# Designing a minibinder for the CRISPR protein Cmr5

The target is Cmr5, a type III-B CRISPR protein from Desulfobacteria; the family forms a small subunit of an RNA-guided defence complex. The binder is a small helical protein. Everything below, structures and binding outcomes alike, comes from a structure prediction model; nothing has been measured in a laboratory.

Target sequence: MKTLAQRRSEFVLDQLRTVRGNHTEFEKLTMGLPAMILQNGLGHTLAFLLAKAGNEPNDRHRAAFNIIAGWLREQQVLSEITPAPVMRALSSMDQGKYLTGQREALKVLEWVKRYAKAGLFA

Starting binder sequence: SASAADVSPEQRRRDAEAFRELERQAARRGDLGDVRALREARRSYAESDPELFSLLLFFARQYVSAGKRLAPDL

Computed backbone of the complex, before any changes:
Amino acid sequence: MKTLAQRRSEFVLDQLRTVRGNHTEFEKLTMGLPAMILQNGLGHTLAFLLAKAGNEPNDRHRAAFNIIAGWLREQQVLSEITPAPVMRALSSMDQGKYLTGQREALKVLEWVKRYAKAGLFA
Amino acid sequence: SASAADVSPEQRRRDAEAFRELERQAARRGDLGDVRALREARRSYAESDPELFSLLLFFARQYVSAGKRLAPDL
């Protein structure tokens, strides 16, 4: 049985293989996300990522959204990873589940920053 | 299905106007990254996913009304 830290690490390593485009810009984005979550909350941060990504599925902001939402689905905080269902769930989620999701997003982002700094994209 | 939630034509117009107001607010603050993000969201979602567009407005409105930058990157 894997520890939760091992599962976060493995999940992030798999996800970084799918990140397209400028990896330096992705790394810079992920360095700023924890502060944004702490200041503005998880829901606002995910809304920001979707707004920046637009209709570009390979945009770095969409990649960050997919990593966070994907991990929160793995942790059963979210049931889906499609943008509208995700945002609807966050707008109506009870406080305990929301705070669990926010904590897990911060934890998984530590691995994202660590592995992106190490260049583990491919 | 939840993804087919009905957003009336009237609500779509109100949401689009509210987004434009947020764009103007961001422009007045000189937050060019926010202006671009809000314009891109309206272009990408206002017609194709009206429910997502309304949800993005809900979150963006709270953020901007608190006087915070939505998108710190140019």

The site poses a mixed chemical problem. Its helices offer a greasy surface, including the target's Met36, Ala47, Phe48, Leu50, Ala51, Met87 and Leu90. Around this lie polar and charged groups: Asn40, His44, Lys52 and Arg88, plus a loop of Gly54, Asn55 and Glu56. A binder must cover the greasy part while giving the polar groups suitable partners.

In the starting model, the binder's helix 3 supplies Leu52, Leu55, Leu56 and Phe59 to the greasy surface. Helix 2 faces the loop through Glu40, Ser44 and Tyr45, and the C-terminal loop adds Ala71 and Pro72. Each mutant below is compared with the baseline, the best design so far.

## 1. Y63G

Binder Tyr63 sits on helix 3. Is Y63G expected to be affinity-enhancing or affinity-reducing?

Result: Expected to be enhancing. The mutant becomes the baseline. Tyr63 hydrogen-bonds to the target's Asn40 and packs against Asn40 and His44; Gly63 only grazes them. The pose shifts, and binder Tyr45 now packs on Leu50, while Leu55 and Phe59 lose some contacts. This tally doesn't explain the gain.

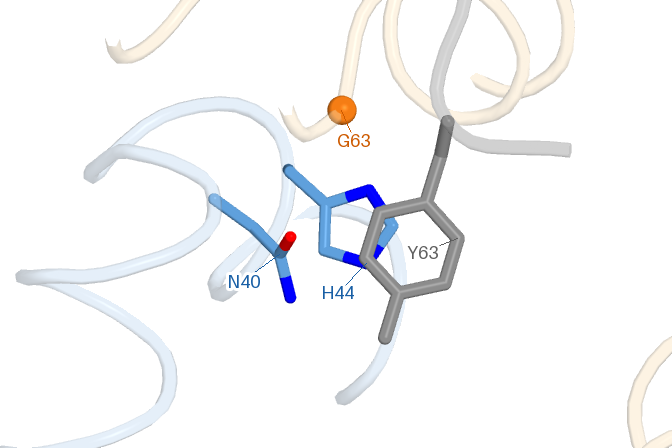
Y63G in close-up, with the old side chain in gray, the new residue in orange and the target's Asn40 and His44 in blue. These views use one predicted model apiece and draw its polar contacts as dashes; the text counts only contacts that most of the models share.

## 2. A37L

Binder Ala37, on helix 2, packs against the target's Lys52. I am working through these mutants and would appreciate your view: does A37L make the binder stick better?

Result: Yes, it is predicted to improve binding, and the change is kept in the baseline. Leu37 still packs on Lys52 and adds Phe48 and Ala51. The likely reason is that a larger greasy side chain covers more of this nonpolar patch. The pose shifts again: Leu55 regains Ala84, while Glu40 loses its packing on Gly54 and Ser44 a hydrogen bond to the backbone of Asn55.

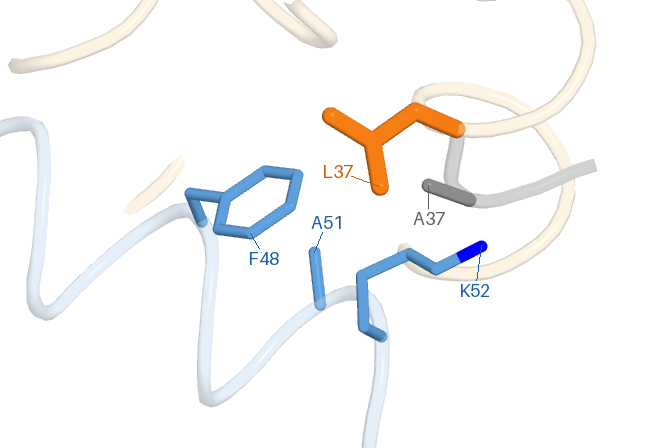
A37L in close-up, with the target's Phe48, Ala51 and Lys52.

## 3. L37F

Quick question about the same position: does L37F make the binder bind better?

Result: No, predicted binding gets worse, so the baseline keeps Leu37. Phe37 still packs on the target's Phe48 and Ala51 but loses Lys52. Elsewhere, binder Leu56 loses Leu50, although Glu40 and Ala71 each gain a contact. Both side chains are greasy, so the difference may lie in size and shape, with the bulkier ring fitting less well.

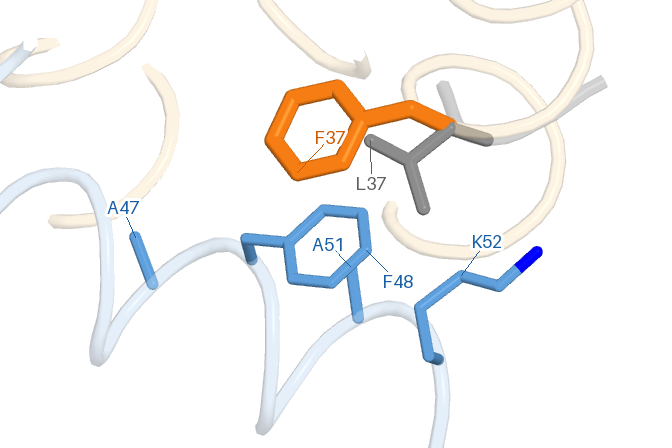
L37F in close-up, with the target's Ala47, Phe48, Ala51 and Lys52.

## 4. L52R

Binder Leu52 is on helix 3, facing the target's Pro83, Ala84 and Met87. Is L52R expected to be affinity-enhancing or affinity-reducing?

Result: Expected to be strongly reducing. The baseline stays. Leu52 packs on all three of those target residues, whereas the model finds no placement for Arg52 that it trusts. A plausible reason is charge: these nonpolar neighbours offer a positive side chain no partner.

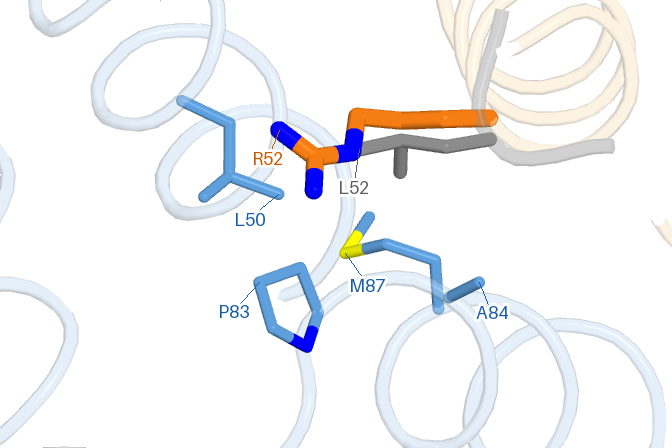
L52R in close-up, with the target's Leu50, Pro83, Ala84 and Met87.

## 5. Q62D

Binder Gln62 lies on helix 3, near the target's His44. What would you say: does Q62D make the binder stick better to the target?

Result: No, it is predicted to make binding much worse, and the change is dropped. In the baseline, Gln62 only grazes His44. Asp62 keeps no lasting contact, and the pose shifts. So slight a lost contact can't account for so large a drop, and the cause stays open.

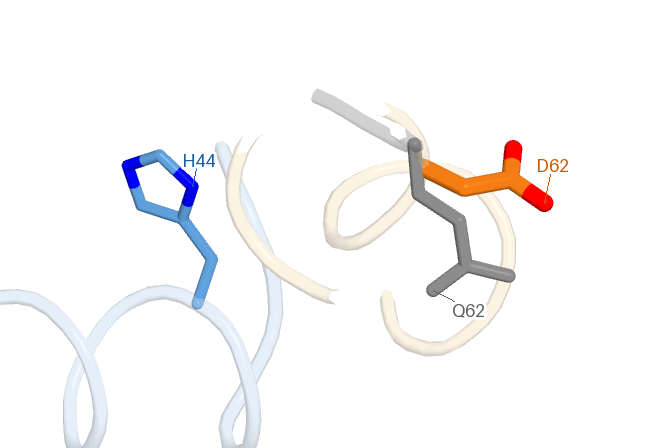
Q62D in close-up, with the target's His44.

## 6. Y45S

Binder Tyr45, on helix 2, faces the target's Leu50 and the loop at Gly54. Does Y45S make the binder bind better?

Result: No, it is predicted to bind worse. The baseline keeps Tyr45, whose side chain hydrogen-bonds to the backbone of Leu50 and Gly54 and packs on both. Ser45 holds on to nothing there, probably because it is too small to reach. Two helix 3 contacts go as well: Leu52 with Met87, and Leu56 with Leu50.

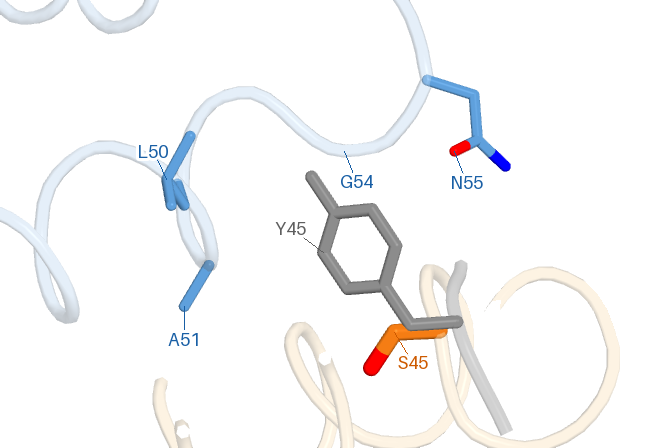
Y45S in close-up, with the target's Leu50, Ala51, Gly54 and Asn55.

## 7. E51I

Binder Glu51, on helix 3, forms a salt bridge with the target's Arg88. Is E51I expected to be affinity-enhancing, affinity-reducing or neither?

Result: Expected to be neither. The baseline stays. Ile51 can't form the salt bridge and only brushes Ala84 and Arg88. Since predicted binding hardly moves, this charge pair seems to contribute little.

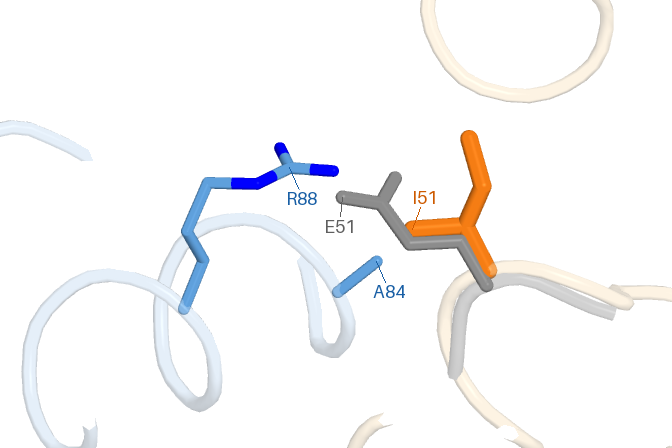
E51I in close-up, with the target's Ala84 and Arg88.

## 8. E40R

Binder Glu40, on helix 2, lies close to the target's Ala51 and Lys52. I'd value your view on a reversal of charge: does E40R make the binder stick better?

Result: Yes, it is predicted to improve binding, and Arg40 joins the baseline. Glu40 merely grazes its neighbours. Arg40 hydrogen-bonds to the backbone of Lys52 and Ala53, packs on Lys52 and Gly54, and forms a salt bridge with Glu56. A long, positive side chain plausibly suits a loop that offers both backbone and a negative charge. Elsewhere, Phe59 gains Ala47 and Ala71 gains Phe48, while Leu56 loses Leu50 and Ser44 a backbone hydrogen bond to Asn55.

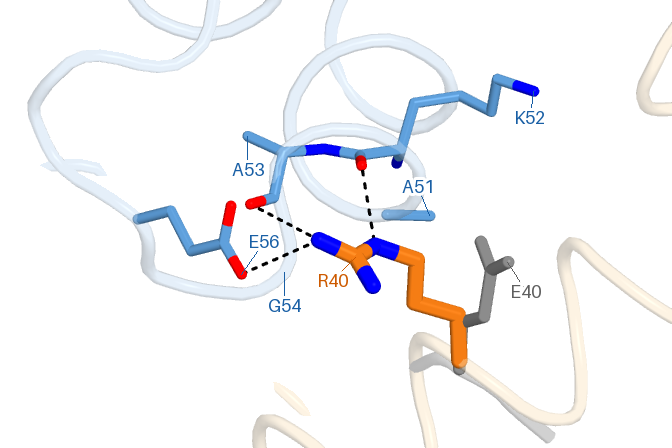
E40R in close-up, with the target's Ala51, Lys52, Ala53, Gly54 and Glu56.

## 9. E51Q

Back to helix 3, where binder Glu51 now packs on the target's Ala84 as well as pairing with Arg88. Does E51Q make the binder bind better?

Result: No, predicted binding stays about the same, and the baseline keeps Glu51. Gln51 is similar in size but uncharged, and it only skims Ala84 and Arg88. As with Ile51, losing the salt bridge appears to cost little.

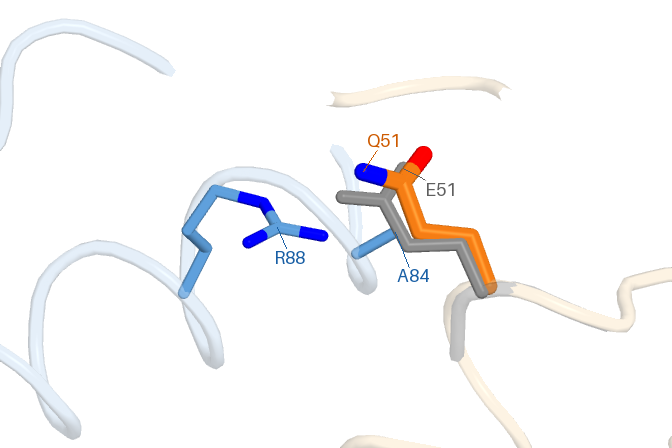
E51Q in close-up, with the target's Ala84 and Arg88.

## 10. R40D, L56F and G63F

One change is on helix 2 and two are on helix 3. Is the combination R40D, L56F and G63F expected to be affinity-enhancing or affinity-reducing?

Result: Expected to be strongly reducing. The baseline stays. Asp40 forms a salt bridge with the target's Lys52 but gives up Arg40's other contacts; being short and negative, it is a poor match for Glu56. Phe56 keeps Ala47 and adds Ala51, and Phe63 packs on Asn40 and His44. Meanwhile Ala41, Phe59 and Ala71 each lose a contact. The changes came together, so the blame can't be divided.

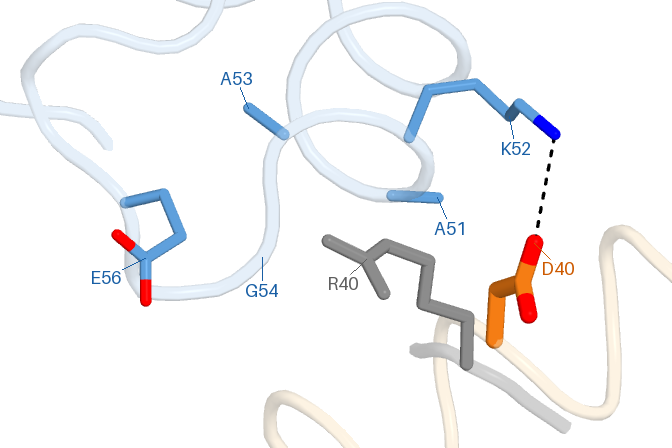
R40D in close-up, with the target's Ala51, Lys52, Ala53, Gly54 and Glu56.

## 11. R40K, E51D and F59L

These changes keep the character of each side chain but alter its size or shape. What is your view: do R40K, E51D and F59L together make the binder stick better?

Result: No, they are predicted to make binding much worse, and none is kept. The model no longer places any of the new side chains with confidence. In the baseline, Phe59 packs on the target's Gly43, Ala47, Met87, Leu90 and Ser91. Leu59 is smaller and may fill that space less well, but this mutant can't show which change does the harm.

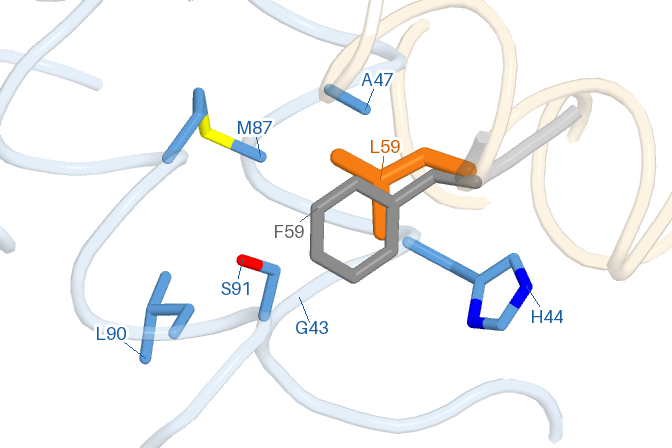
F59L in close-up, laid onto the earlier design's pose, with the target's Gly43, His44, Ala47, Met87, Leu90 and Ser91.

## 12. L52W, L56F and P72V

Two helix 3 leucines become aromatic, and a loop proline becomes valine. Do L52W, L56F and P72V make the binder bind better?

Result: No, predicted binding is far worse. The baseline stays. There, Leu52 packs on the target's Pro83, Ala84 and Met87, Leu56 on Ala47, and Pro72 on Met36. None of the replacements gets a trustworthy position. The added bulk of Trp52 and Phe56 may be too much for the space, though the changes weren't separated.

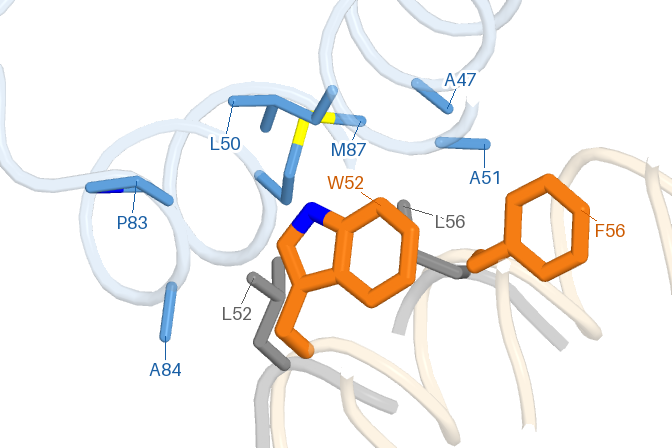
L52W and L56F in close-up, with the target's Ala47, Leu50, Ala51, Pro83, Ala84 and Met87.

## 13. F58H

Binder Phe58, on helix 3, packs on the target's Ser91. Is F58H expected to be affinity-enhancing, affinity-reducing or neither?

Result: Expected to be neither, so the baseline keeps Phe58. His58 only grazes Ser91. A greasy ring against a small polar residue probably earns little, so weakening that contact loses little.

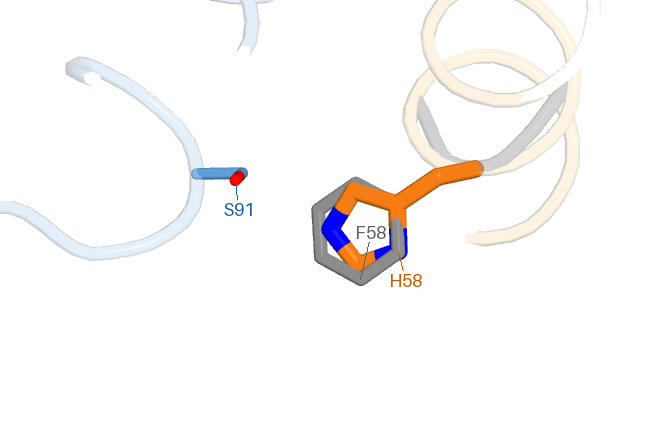
F58H in close-up, with the target's Ser91.

## 14. Y45F

In the baseline, binder Tyr45 hydrogen-bonds to the backbone of the target's Leu50 and Asn55. Would you say that Y45F makes the binder stick better?

Result: No, binding is predicted to stay roughly where it was, and Tyr45 remains. Phe45 lacks the hydroxyl, so those hydrogen bonds go, and its packing shrinks to Gly54. Binder Ser44 gains a backbone hydrogen bond to Asn55. Set beside the poorer Ser45, this suggests that the aromatic ring matters more than the hydroxyl.

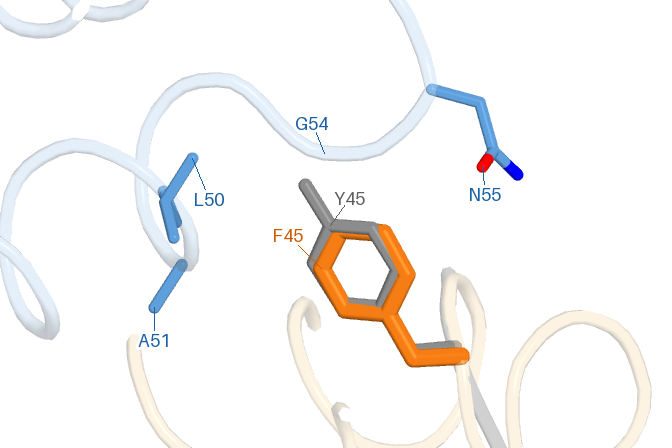
Y45F in close-up, with the target's Leu50, Ala51, Gly54 and Asn55.

## 15. R40D, Y45R and F58S

Helix 2 takes two of these changes and helix 3 the third. Do R40D, Y45R and F58S make the binder bind better?

Result: No, it is predicted to bind far worse. The baseline stays. Asp40 does no more than graze the target's Ala51, losing the whole Arg40 network. Arg45 still hydrogen-bonds to the backbone of Leu50 and Gly54, but without an aromatic ring. Ser58 loses Ser91, and binder Leu52 loses Met87. The changes can't be ranked from this mutant.

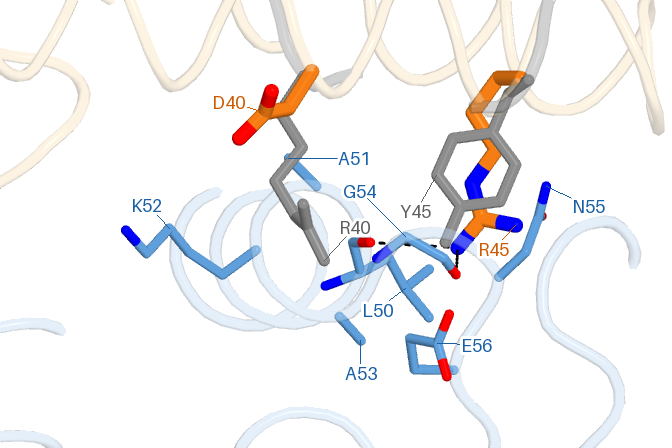
Y45R and R40D in close-up, with the target's Leu50, Ala51, Lys52, Ala53, Gly54, Asn55 and Glu56.

## 16. E51R

This change puts a positive side chain near the target's positive Arg88. Is E51R expected to be affinity-enhancing, affinity-reducing or neither?

Result: Expected to be neither. The baseline keeps Glu51. Arg51 makes no lasting contact, perhaps because like charges repel, yet predicted binding barely changes.

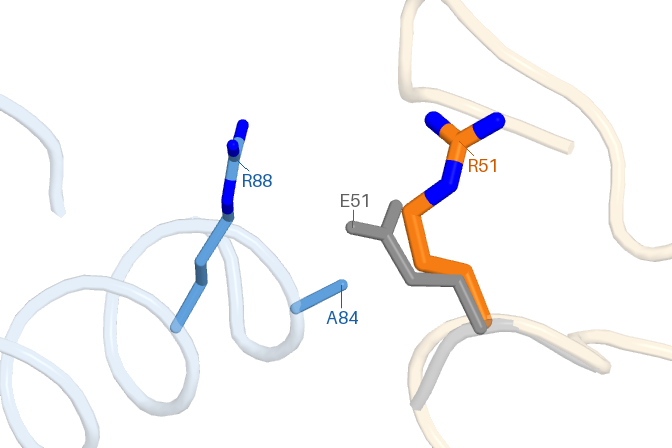
E51R in close-up, with the target's Ala84 and Arg88.

## 17. A2L, A60F and G63M

Binder Ala2 is in the N-terminal loop; Ala60 and Gly63 are on helix 3. None of them touches the target steadily. In your view, do A2L, A60F and G63M make the binder stick better?

Result: Yes, together they are predicted to improve binding, and all of them enter the baseline. Phe60 packs on the target's His44, Ala47 and Ala51, and Met63 on Asn40 and His44. Leu2 still touches nothing. Extra greasy contact from helix 3 is a reasonable explanation, but the changes weren't tested apart.

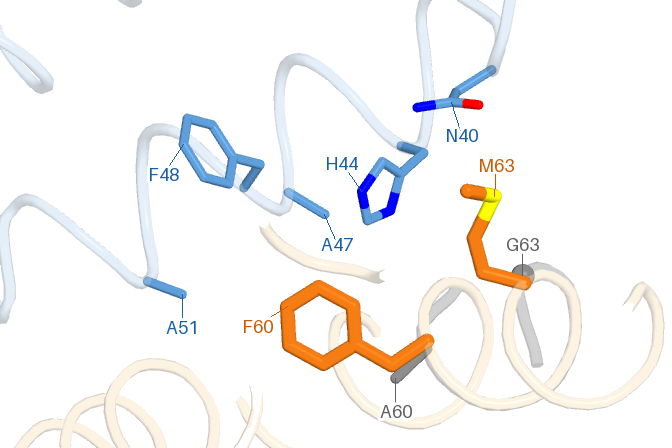
A60F and G63M in close-up, with the target's Asn40, His44, Ala47, Phe48 and Ala51.

## 18. L74T

Binder Leu74, in the C-terminal loop, packs on the target's Gly32, Met36 and Phe48. Does L74T make the binder bind better?

Result: No, predicted binding stays about the same, and Leu74 is kept. Thr74, smaller and more polar, only brushes Met36, Phe48 and Lys52. The lost packing seems to matter little here.

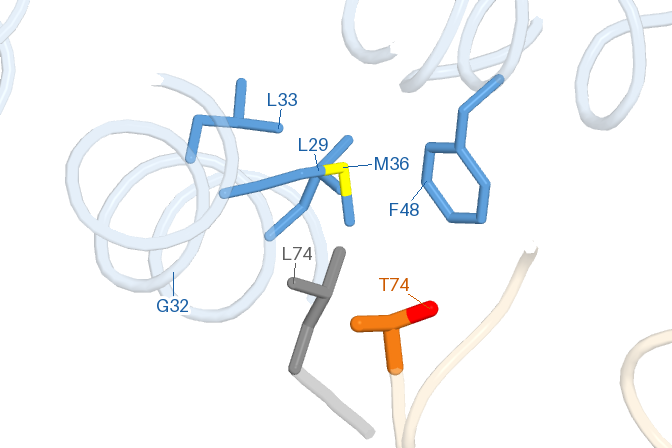
L74T in close-up, with the target's Gly32, Leu29, Leu33, Met36 and Phe48.

## 19. E51Q

The same change as before, now on the newer baseline. Is E51Q expected to be affinity-enhancing, affinity-reducing or neither?

Result: Expected to be neither, and Glu51 stays. This time Gln51 hydrogen-bonds to the target's Arg88 in place of the salt bridge. Either link appears to serve about equally well.

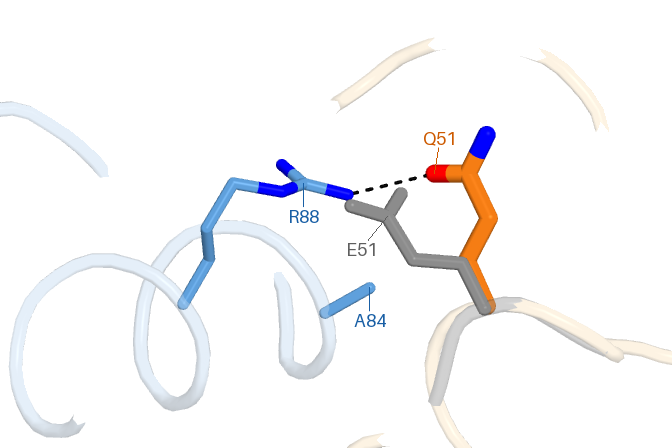
E51Q in close-up, with the target's Ala84 and Arg88.

## The final design

The best design overall is the mutant that brought in Leu2, Phe60 and Met63, on top of Leu37 and Arg40. It is predicted to bind far better than the starting design, and its modelled interface is confident.

Final binder sequence: SLSAADVSPEQRRRDAEAFRELERQAARRGDLGDVRLLRRARRSYAESDPELFSLLLFFFRQMVSAGKRLAPDL

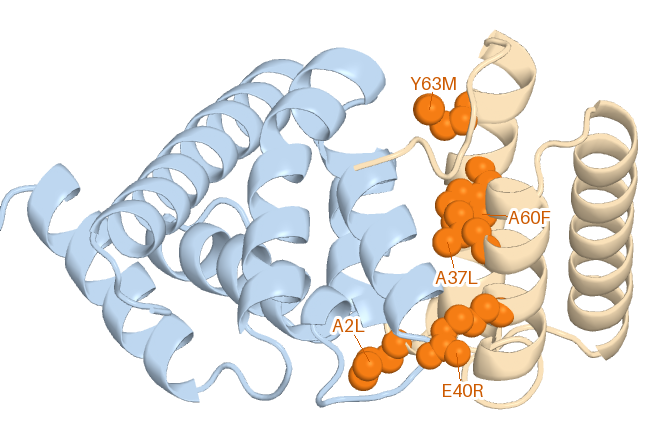
The whole final complex, with the target in pale blue, the binder in pale orange and the side chains that differ from the start as orange spheres.

## What this target wants from a binder

The predictions favor a greasy helix 3 against the target's helices. Position 52 wants leucine: arginine there is strongly unfavorable, and tryptophan appears only in a failed combination. Leu55, Leu56 and Phe59 carry much of the remaining contact. Leu55 was never varied, and replacements at 56 and 59 failed only alongside other changes. Phe60 and Met63 extend this surface, but their gain is shared with Leu2. Position 63 doesn't simply reward contact, since glycine did better than tyrosine.

On helix 2, position 37 favors leucine over both alanine and phenylalanine. Position 40 favors a long, positive arginine over glutamate; aspartate and lysine were seen only in failed combinations. Position 45 wants an aromatic ring, with tyrosine and phenylalanine about equal and serine worse.

Some positions are forgiving. Position 51 accepts glutamate, glutamine, isoleucine or arginine, position 58 tolerates histidine, and position 74 tolerates threonine.

What to avoid is a charge facing Pro83, Ala84 and Met87, a side chain too small to reach the Leu50 and Gly54 region from position 45, and aspartate at position 62, even though the contacts don't explain that last penalty.